# Swaps in an antibody against Serendipita replication factor A protein 3

This site on replication factor A protein 3 from Serendipita mixes positive and negative side chains with a few small nonpolar patches, spread over helix, strands and loops. An antibody that covers it displaces water from charged groups, and has to make up the cost with polar partners and a close fit.

The target sequence, possibly a single domain of the protein, is: MDHKAPRVNAARMRSYLGETVRCPCKIKSINGNRAVVELADGGDIEVSISDDGNIRDKFVEIVGKVETPTTLKMFTALNLGDNIDMAAVNHTIELMHTAVMAEYWGTKP

The starting antibody variable domains are: VH: EVQLVESGGGLVQPGGSLRLSCAASGFTVSSVWMHWVRQAPGKGLEWVAATDALSGYITYADSVKGRFTISADTSKNTAYLQMNSLRAEDTAVYYCARGHKSHALYLAYWGQGTLVTVSS VL: DIQMTQSPSSLSASVGDRVTITCRASQSISTLLAWYQQKPGKAPKLLIYSASTLQSGVPSRFSGSRSGTDFTLTISSLQPEDFATYYCQQASSPPTFGQGTKVEIK

Here is the predicted structure of the unmutated complex.
């Protein structure tokens, strides 16, 4: 459900195959129903988008299903503006995935 | 130091089978994607298969789908390529490769290759 | 399937020359492109990933660029150890390689 969807970087996508995740990312390209985005750790993934016009910012958080360890099917996107410190975002993602925090938050360390 | 060592190549008749091994050291095979790429004599590179042992995800090139099976054994830190129903066009040097940290489909480290010859 | 058309198939150059190799993708792959160097009898070596990012340990005379679906590998001043075959590879699923460009000593 929405309050349980973990934030992930590219390296952690593989731990959530078939599950819903939240991906803070930078848009690199959109071409039709396909996008390439850079996640908080600098890794690229491909995103299948619904072709809604909701993406308008350089940085977004995409909520979607992990279809392969490197691909995401988008359900929705939250625009985050044009100035996001992705290193700080990545640090937070990794903190939430430490063994201690994974026990507490239900993430997969 | 990252190392990948392929073995198991050899001469086999058409319709035969062969299993290739890729012994890894300096990393855990479940921590990355493992790939097989082949190169026919005097020809270019052709990606064959990949597996992510952690998630269980597997993907194949159309040219080998149904005949080849990629797998990994994390307890032996080894990836495998089982090749069945071999054809002359499968003759190639087979490389094992490790996916890059930034994207699993970039091939960061390669083994030395092992030659498979399919001939009567 | 995404086809990668690499050109030229071969070229001759002298030490110190600027060398340019191109790849065209049959459809958009964004920046999902890698370049490899392969010397005879050896495995390929990753040079560039994400179209323009230099792999660790690769000399700075190598660079990559992208314009739409056209990708370029440039060697700014060719060295004796750069005579090899170069391959591009798109990193969308399933991966495919260009047919290679052989760089030979003039």
């Amino acid at each position: 459900m929405d309050h349980k969807a973990p934030r992930v970087n590219a390296a952690r996508m593989r731990s959530y195959l078939g599950e819903t995740v939240r991906c803070p990312c930078k848009i690199k390209s959109i071409n039709g129903n396909r996008a390439v985005v850079e996640l908080a750790d600098g890794g690229d993934i491909e995103v299948s988008i619904s072709d809604d016009g909701n993406i308008r910012d350089k940085f977004v958080e995409i909520v979607g299903k992990v279809e392969t360890p490197t691909t995401l099917k988008m359900f929705t996107a939250l625009n985050l503006g044009d100035n996001i410190d992705m290193a700080a975002v990545n640090h937070t993602i990794e903190l939430m995935h430490t063994a201690v925090m994974a026990e507490y938050w239900g993430t997969k360390p | 130091e990252v190392q990948l060592v392929e073995s198991g190549g050899g001469l086999v008749q058409p319709g035969g089978s062969l299993r290739l091994s890729c012994a890894a050291s300096g990393f855990t095979v479940s921590s990355v994607w493992m790939h097989w790429v082949r190169q026919a004599p005097g020809k270019g590179l052709e990606w064959v298969a990949a597996t992510d042992a952690l998630s269980g995800y597997i993907t194949y090139a159309d040219s080998v789908k149904g005949r080849f099976t990629i797998s990994a054994d994390t307890s032996k830190n080894t990836a495998y390529l089982q090749m069945n129903s071999l054809r002359a066009e499968d003759t190639a040097v087979y490389y094992c490769a490790r996916g890059h940290k930034s994207h699993a489909l970039y091939l960061a480290y390669w083994g030395q290759g092992t030659l498979v010859t399919v001939s009567s | 399937d995404i086809q990668m058309t690499q050109s030229p198939s071969s070229l001759s150059a002298s030490v110190g020359d600027r060398v340019t190799i191109t790849c065209r993708a049959s459809q958009s792959i964004s920046t999902l492109l890698a370049w490899y160097q392969q010397k005879p009898g050896k495995a390929p070596k990753l040079l560039i990933y994400s179209a323009s990012t230099l792999q660790s340990g690769v000399p700075s005379r190598f660079s990559g660029s992208r314009s739409g679906t056209d990708f370029t590998l440039t060697i700014s001043s060719l060295q004796p150890e750069d005579f090899a075959t170069y391959y591009c590879q798109q990193a969308s699923s399933p991966p495919t390689f260009g047919q290679g460009t052989k760089v030979e000593i003039k």

Numbering runs sequentially along each chain, without an antibody numbering scheme. All structures and binding effects described here are computed, and none has been measured in a laboratory.

At the start, the first two heavy-chain binding loops meet target R14, L17, T68 and P69, while CDR-H3 reaches target D44 and T70. The light chain lies against the target strands that carry K28, S29, V36 and E46. Each step modifies the running best and is compared with it.

## Step 1: light-chain S93D

Light-chain S93, in CDR-L3, only grazes target E46. The swap to aspartate is predicted to be helpful, and the variant becomes the running best. The new side chain is just as marginal to E46, so the contacts do not explain the gain.

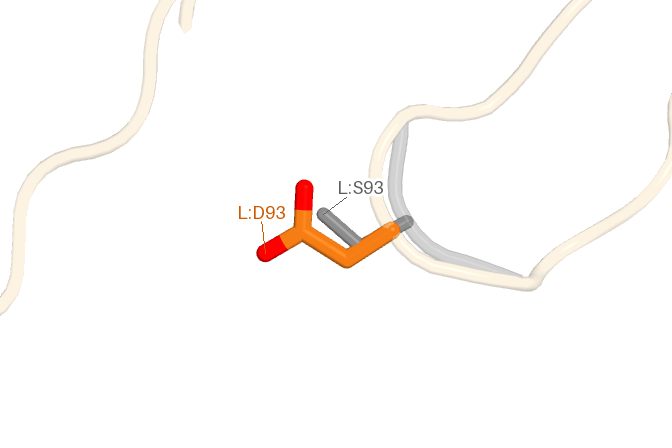
Light-chain S93D, with no target residue near enough to draw; close-ups show the old side chain in gray, the new one in orange and target residues in blue. These views use one predicted model apiece and draw its polar contacts as dashes; only those that persist from model to model count as bonds in the text.

## Step 2: light-chain S30E

In CDR-L1, light-chain S30 hydrogen-bonds to target S29 and rests against target V36. With glutamate here, the antibody is predicted to bind much more weakly, and the swap is dropped.

Glutamate keeps both contacts and also presses on S29, but packing is lost between heavy-chain H103 and target D44 and between light-chain S28 and target N31. A longer, charged side chain probably fits poorly beside the valine and disturbs the surrounding fit.

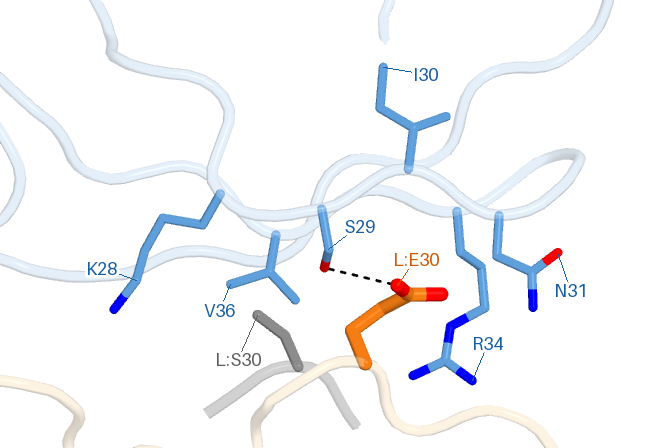
Light-chain S30E with target S29, V36 and neighboring residues.

## Step 3: light-chain S28T+S30L+S50N

Light-chain S28 packs against and hydrogen-bonds to target N31, and has a backbone hydrogen bond to target R34. Light-chain S30 meets target S29 and V36, while light-chain S50, in CDR-L2, skims target K28 and D44. Together the swaps are predicted to be very harmful, and none is kept.

Threonine retains only the R34 bond, and asparagine stays peripheral. Leucine trades the S29 bond for packing on target N31, R34, A35 and V36. Light-chain T31 loses its bond to target K28, and heavy-chain H103 its packing on D44. Crowding by leucine would echo step 2, but no one swap can be blamed.

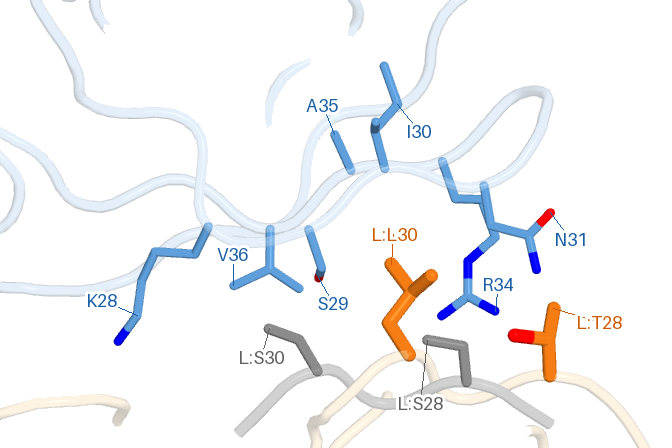
Light-chain S30L and S28T with target S29, N31, R34, A35 and V36 among the residues drawn.

## Step 4: light-chain S92A

Light-chain S92, in CDR-L3, hydrogen-bonds to target E46. Removing its hydroxyl is predicted to weaken binding sharply, so the serine stays.

Alanine hardly reaches E46. Heavy-chain H103 exchanges packing on target D44 for a bond to its backbone, and light-chain S50 gains a bond to target K28, but these do not compensate. The likely cost is a partly covered carboxylate deprived of a hydrogen-bond donor.

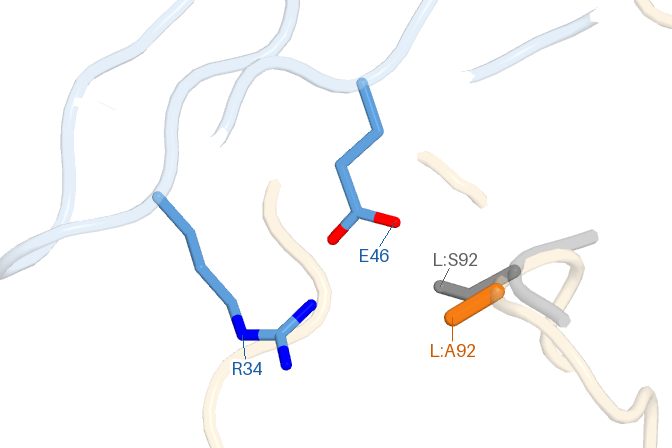
Light-chain S92A with target R34 and E46.

## Step 5: light-chain S28R+T31M+S92G

The three original light-chain residues all make hydrogen bonds: S28 to target N31 and R34, T31 to target K28, and S92 to target E46. The variant is predicted to bind far more weakly and is set aside.

All these bonds disappear. Arginine merely packs on N31, methionine lies against K28 and target V36, and glycine offers E46 almost nothing. Heavy-chain H103 shifts as in step 4. Losing the hydroxyl at light-chain 92 may be enough to explain the result, so the other swaps cannot be judged individually.

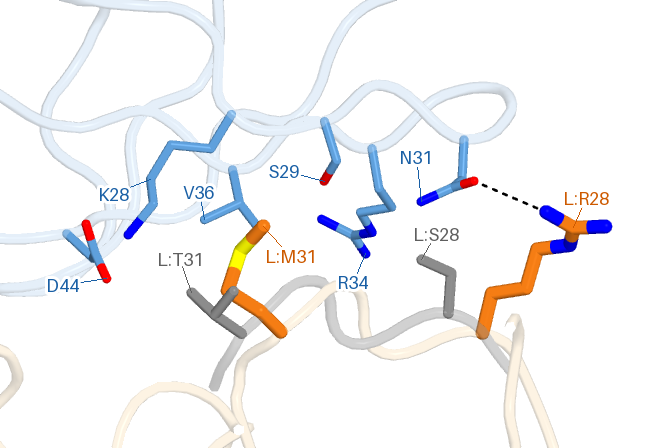
Light-chain T31M and S28R with target K28, N31, R34, V36 and nearby residues.

## Step 6: heavy-chain Y57D

Heavy-chain Y57, in CDR-H2, lies against target T68 and P69. Aspartate is predicted to be severely harmful, and the running best stands. The variant has no reliably modelled binding position, so its contacts cannot be read. Aromatic rings stack well on proline, and a short, charged side chain is presumably a poor substitute.

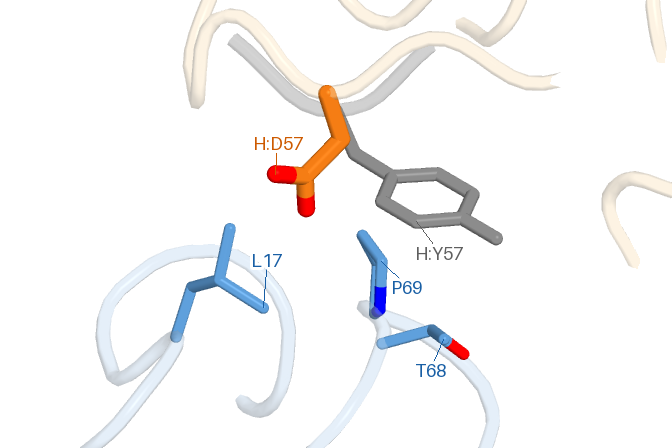
Heavy-chain Y57D, overlaid on the earlier design's pose, with target L17, T68 and P69.

## Step 7: heavy-chain S31Q+A104H with light-chain S92N

Heavy-chain S31 has a backbone hydrogen bond to target R14, heavy-chain A104 brushes target T70, and light-chain S92 bonds to target E46. Predicted binding is much weaker with these swaps, and all are discarded.

Again the placement of the antibody is uncertain. Each swap adds bulk and one replaces the serine tested in step 4, but their effects cannot be separated.

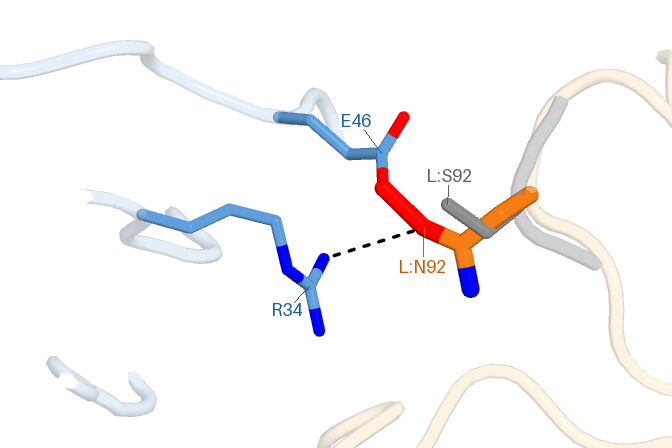
Light-chain S92N with target R34 and E46.

## Step 8: heavy-chain W33M

Heavy-chain W33, in CDR-H1, packs against target P69. The methionine variant is predicted to bind more tightly and takes over as the running best.

Methionine preserves the proline contact, and across the interface light-chain S50 gains hydrogen bonds to target K28 and D44. A slimmer, flexible side chain may supply the nonpolar surface that P69 needs while letting the antibody settle more closely.

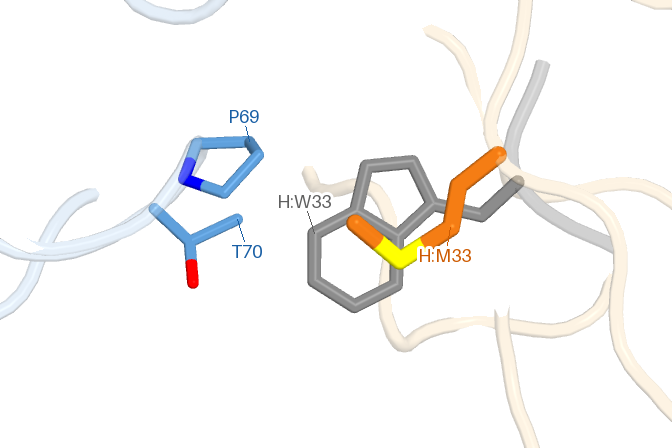
Heavy-chain W33M with target P69 and T70.

## Step 9: heavy-chain V32A

Heavy-chain V32, in CDR-H1, makes only glancing contact with target R14. Alanine is predicted to be harmless but brings no gain, so the running best is unchanged. It is equally remote from R14, suggesting that valine's extra methyl groups do little for binding.

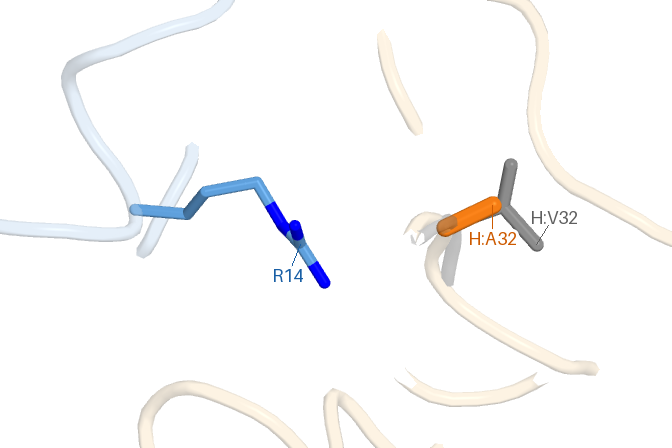
Heavy-chain V32A with target R14.

## Step 10: heavy-chain S102T

In CDR-H3, heavy-chain S102 forms a backbone-to-backbone hydrogen bond with target D44. Threonine leaves predicted binding about the same and is not adopted at this step. The bond survives, as is reasonable for a contact that uses neither side chain.

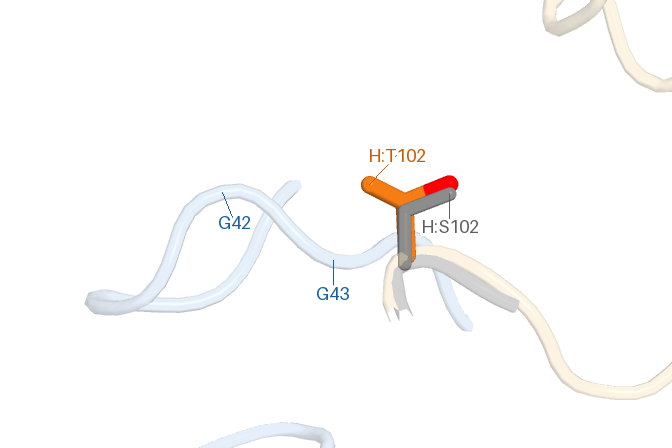
Heavy-chain S102T with target G42 and G43.

## Step 11: heavy-chain Y57H

This swap replaces the heavy-chain tyrosine that covers target T68 and P69. Histidine is predicted to be harmful, and tyrosine stays. The new ring reaches both residues, but it is smaller and more polar and probably covers them less effectively.

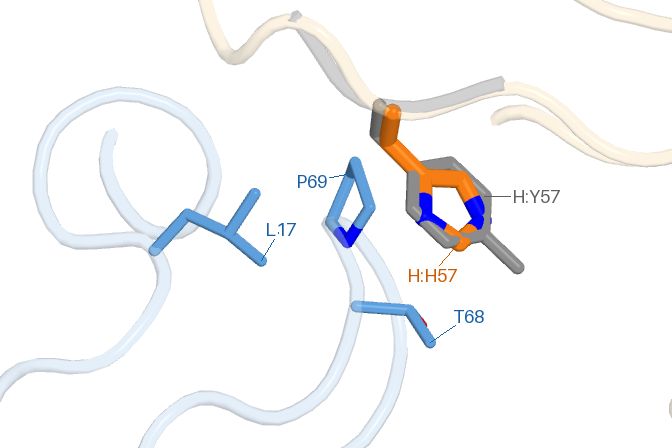
Heavy-chain Y57H with target L17, T68 and P69.

## Step 12: heavy-chain L54P

Heavy-chain L54, in CDR-H2, rests on target R14. The proline variant is predicted to bind more weakly and is not kept.

Proline still touches R14, but heavy-chain S31 loses its backbone bond to that arginine and light-chain T31 stops packing on target K28. Proline's rigid backbone may reshape the loop and tilt the antibody.

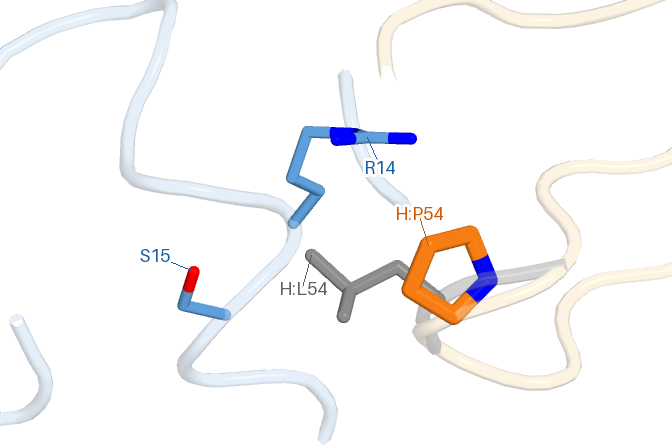
Heavy-chain L54P with target R14 and S15.

## Step 13: heavy-chain Y57V

Here valine replaces heavy-chain Y57 against target T68 and P69. The predicted harm is large, and the swap is rejected.

Valine contacts P69 and target L17 but not T68, and light-chain T31 loses its packing on target K28. Nonpolar character alone seems insufficient. With aspartate and valine both faring worse than histidine, the position appears to favor a broad aromatic ring.

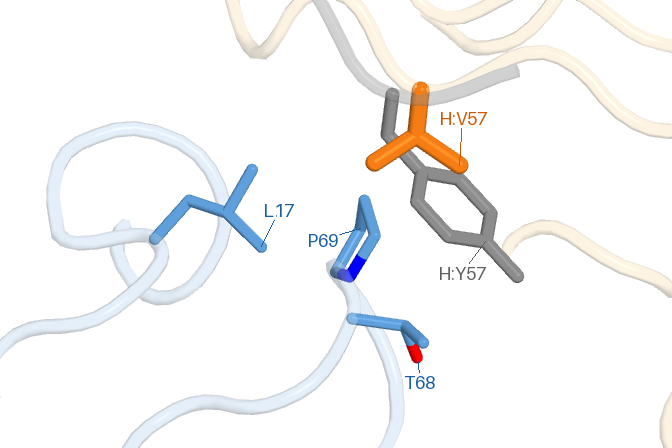
Heavy-chain Y57V with target L17, T68 and P69.

## Step 14: heavy-chain S31E

Heavy-chain S31, in CDR-H1, bonds to target R14 through its backbone. Glutamate is predicted to be neutral, and the running best stays. The backbone bond persists and no salt bridge appears, so simply placing an acid near this arginine seems to add little.

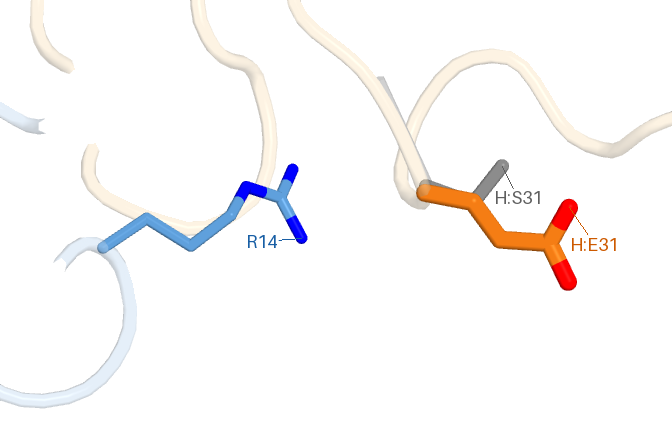
Heavy-chain S31E with target R14.

## Step 15: heavy-chain D52N

Heavy-chain D52, in CDR-H2, forms a salt bridge with target R14 and packs against both R14 and P69. With asparagine, predicted binding falls steeply, so aspartate is retained.

No dependable arrangement of the complex emerges. Asparagine has nearly the same shape as aspartate but lacks its charge, which points to the salt bridge as an anchor.

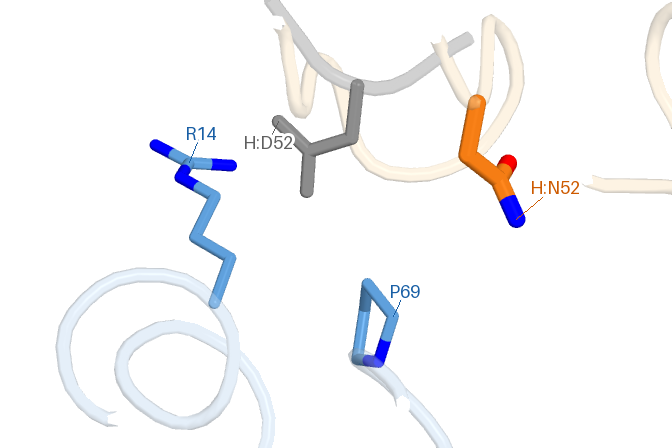
Heavy-chain D52N with target R14 and P69.

## Step 16: heavy-chain V32A+S102T+Y106S

Heavy-chain V32 grazes target R14, S102 has its backbone bond to target D44, and Y106, also in CDR-H3, barely reaches D44. The combination is predicted to be helpful, and all three swaps enter the running best.

Alanine stays marginal, threonine now packs on target D41 in place of the backbone bond, and serine has no steady target contact. Heavy-chain H103 gains a hydrogen bond to D44 and packing on target G43 while leaving T70. Heavy-chain L54 adds contact with target S15, and light-chain S28 stops packing on target N31.

Removing the bulky tyrosine may let CDR-H3 reseat. The other two swaps are neutral singly, but Y106S is never tested alone, so the gain belongs to the combination.

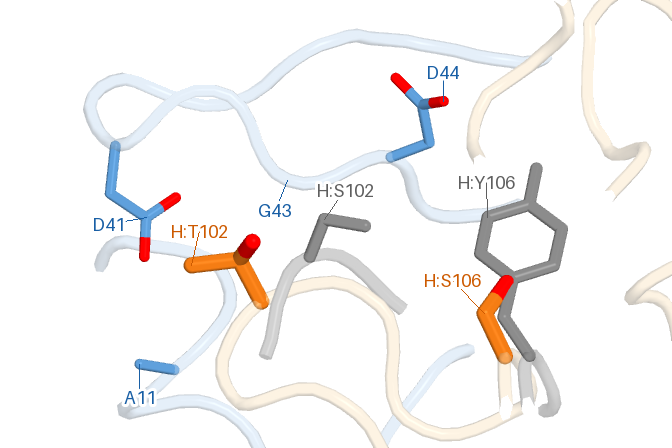
Heavy-chain S102T and Y106S with target A11, D41, G43 and D44.

## Step 17: light-chain S30A

Light-chain S30 still bonds to target S29 and packs on V36. Alanine is predicted to be harmless, with no gain to displace the running best. It keeps the V36 contact and loses the hydrogen bond. Since glutamate keeps that bond yet fares badly, small size probably matters more here than the hydroxyl.

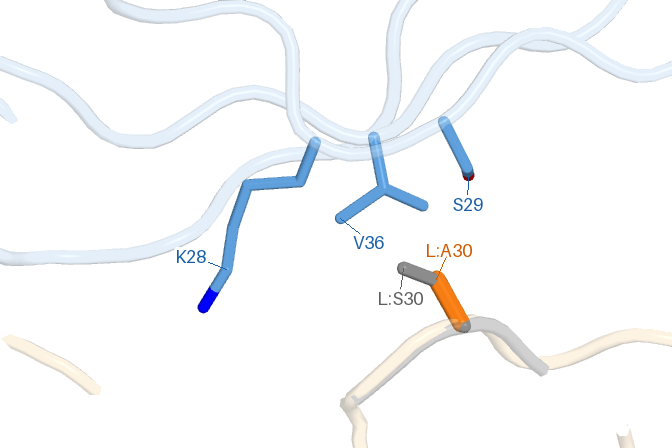
Light-chain S30A with target K28, S29 and V36.

## The resulting design

The best design overall comes from step 16 and carries light-chain S93D and heavy-chain V32A+W33M+S102T+Y106S. It is predicted to bind far more tightly than the starting antibody, with a confidently modelled interface.

Its sequences are: VH: EVQLVESGGGLVQPGGSLRLSCAASGFTVSSAMMHWVRQAPGKGLEWVAATDALSGYITYADSVKGRFTISADTSKNTAYLQMNSLRAEDTAVYYCARGHKTHALSLAYWGQGTLVTVSS VL: DIQMTQSPSSLSASVGDRVTITCRASQSISTLLAWYQQKPGKAPKLLIYSASTLQSGVPSRFSGSRSGTDFTLTISSLQPEDFATYYCQQASDPPTFGQGTKVEIK

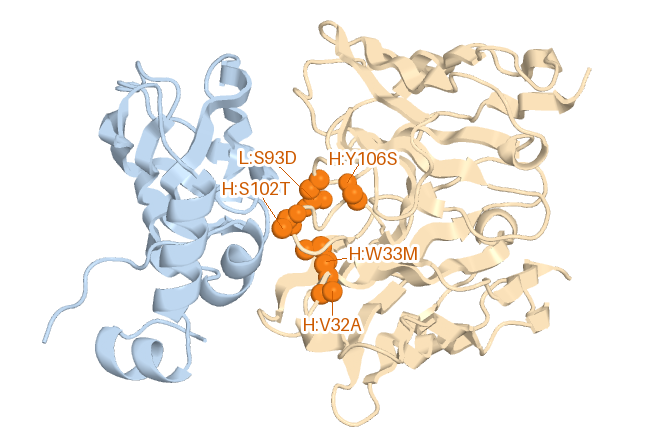
The whole final complex, with the target in pale blue, the antibody in pale orange and side chains that differ from the start as orange spheres.

## What this target wants from a binder

The predictions favor three anchors: an aspartate at heavy-chain 52 paired with target R14, a tyrosine at heavy-chain 57 covering target T68 and P69, and a serine at light-chain 92 bonding to target E46. Around them, they prefer methionine to tryptophan at heavy-chain 33, leucine to proline at heavy-chain 54, and a small residue at light-chain 30 beside target V36. Aspartate at light-chain 93 is favored for reasons the contacts leave unclear.

In the final model, light-chain T31 and S50 bond to target K28 and D44, and heavy-chain H103 also bonds to D44. Light-chain L32 packs on target V36, D44 and E46. These look worth preserving, although none is tested by a single swap. Heavy-chain 31, 32 and 102 tolerate the single swaps tried, and the last two are favored as alanine and threonine together with serine at heavy-chain 106.

The predictions argue against neutralizing the partner of R14, shrinking the ring over P69, removing the hydroxyl that meets E46, or putting a long side chain at light-chain 30.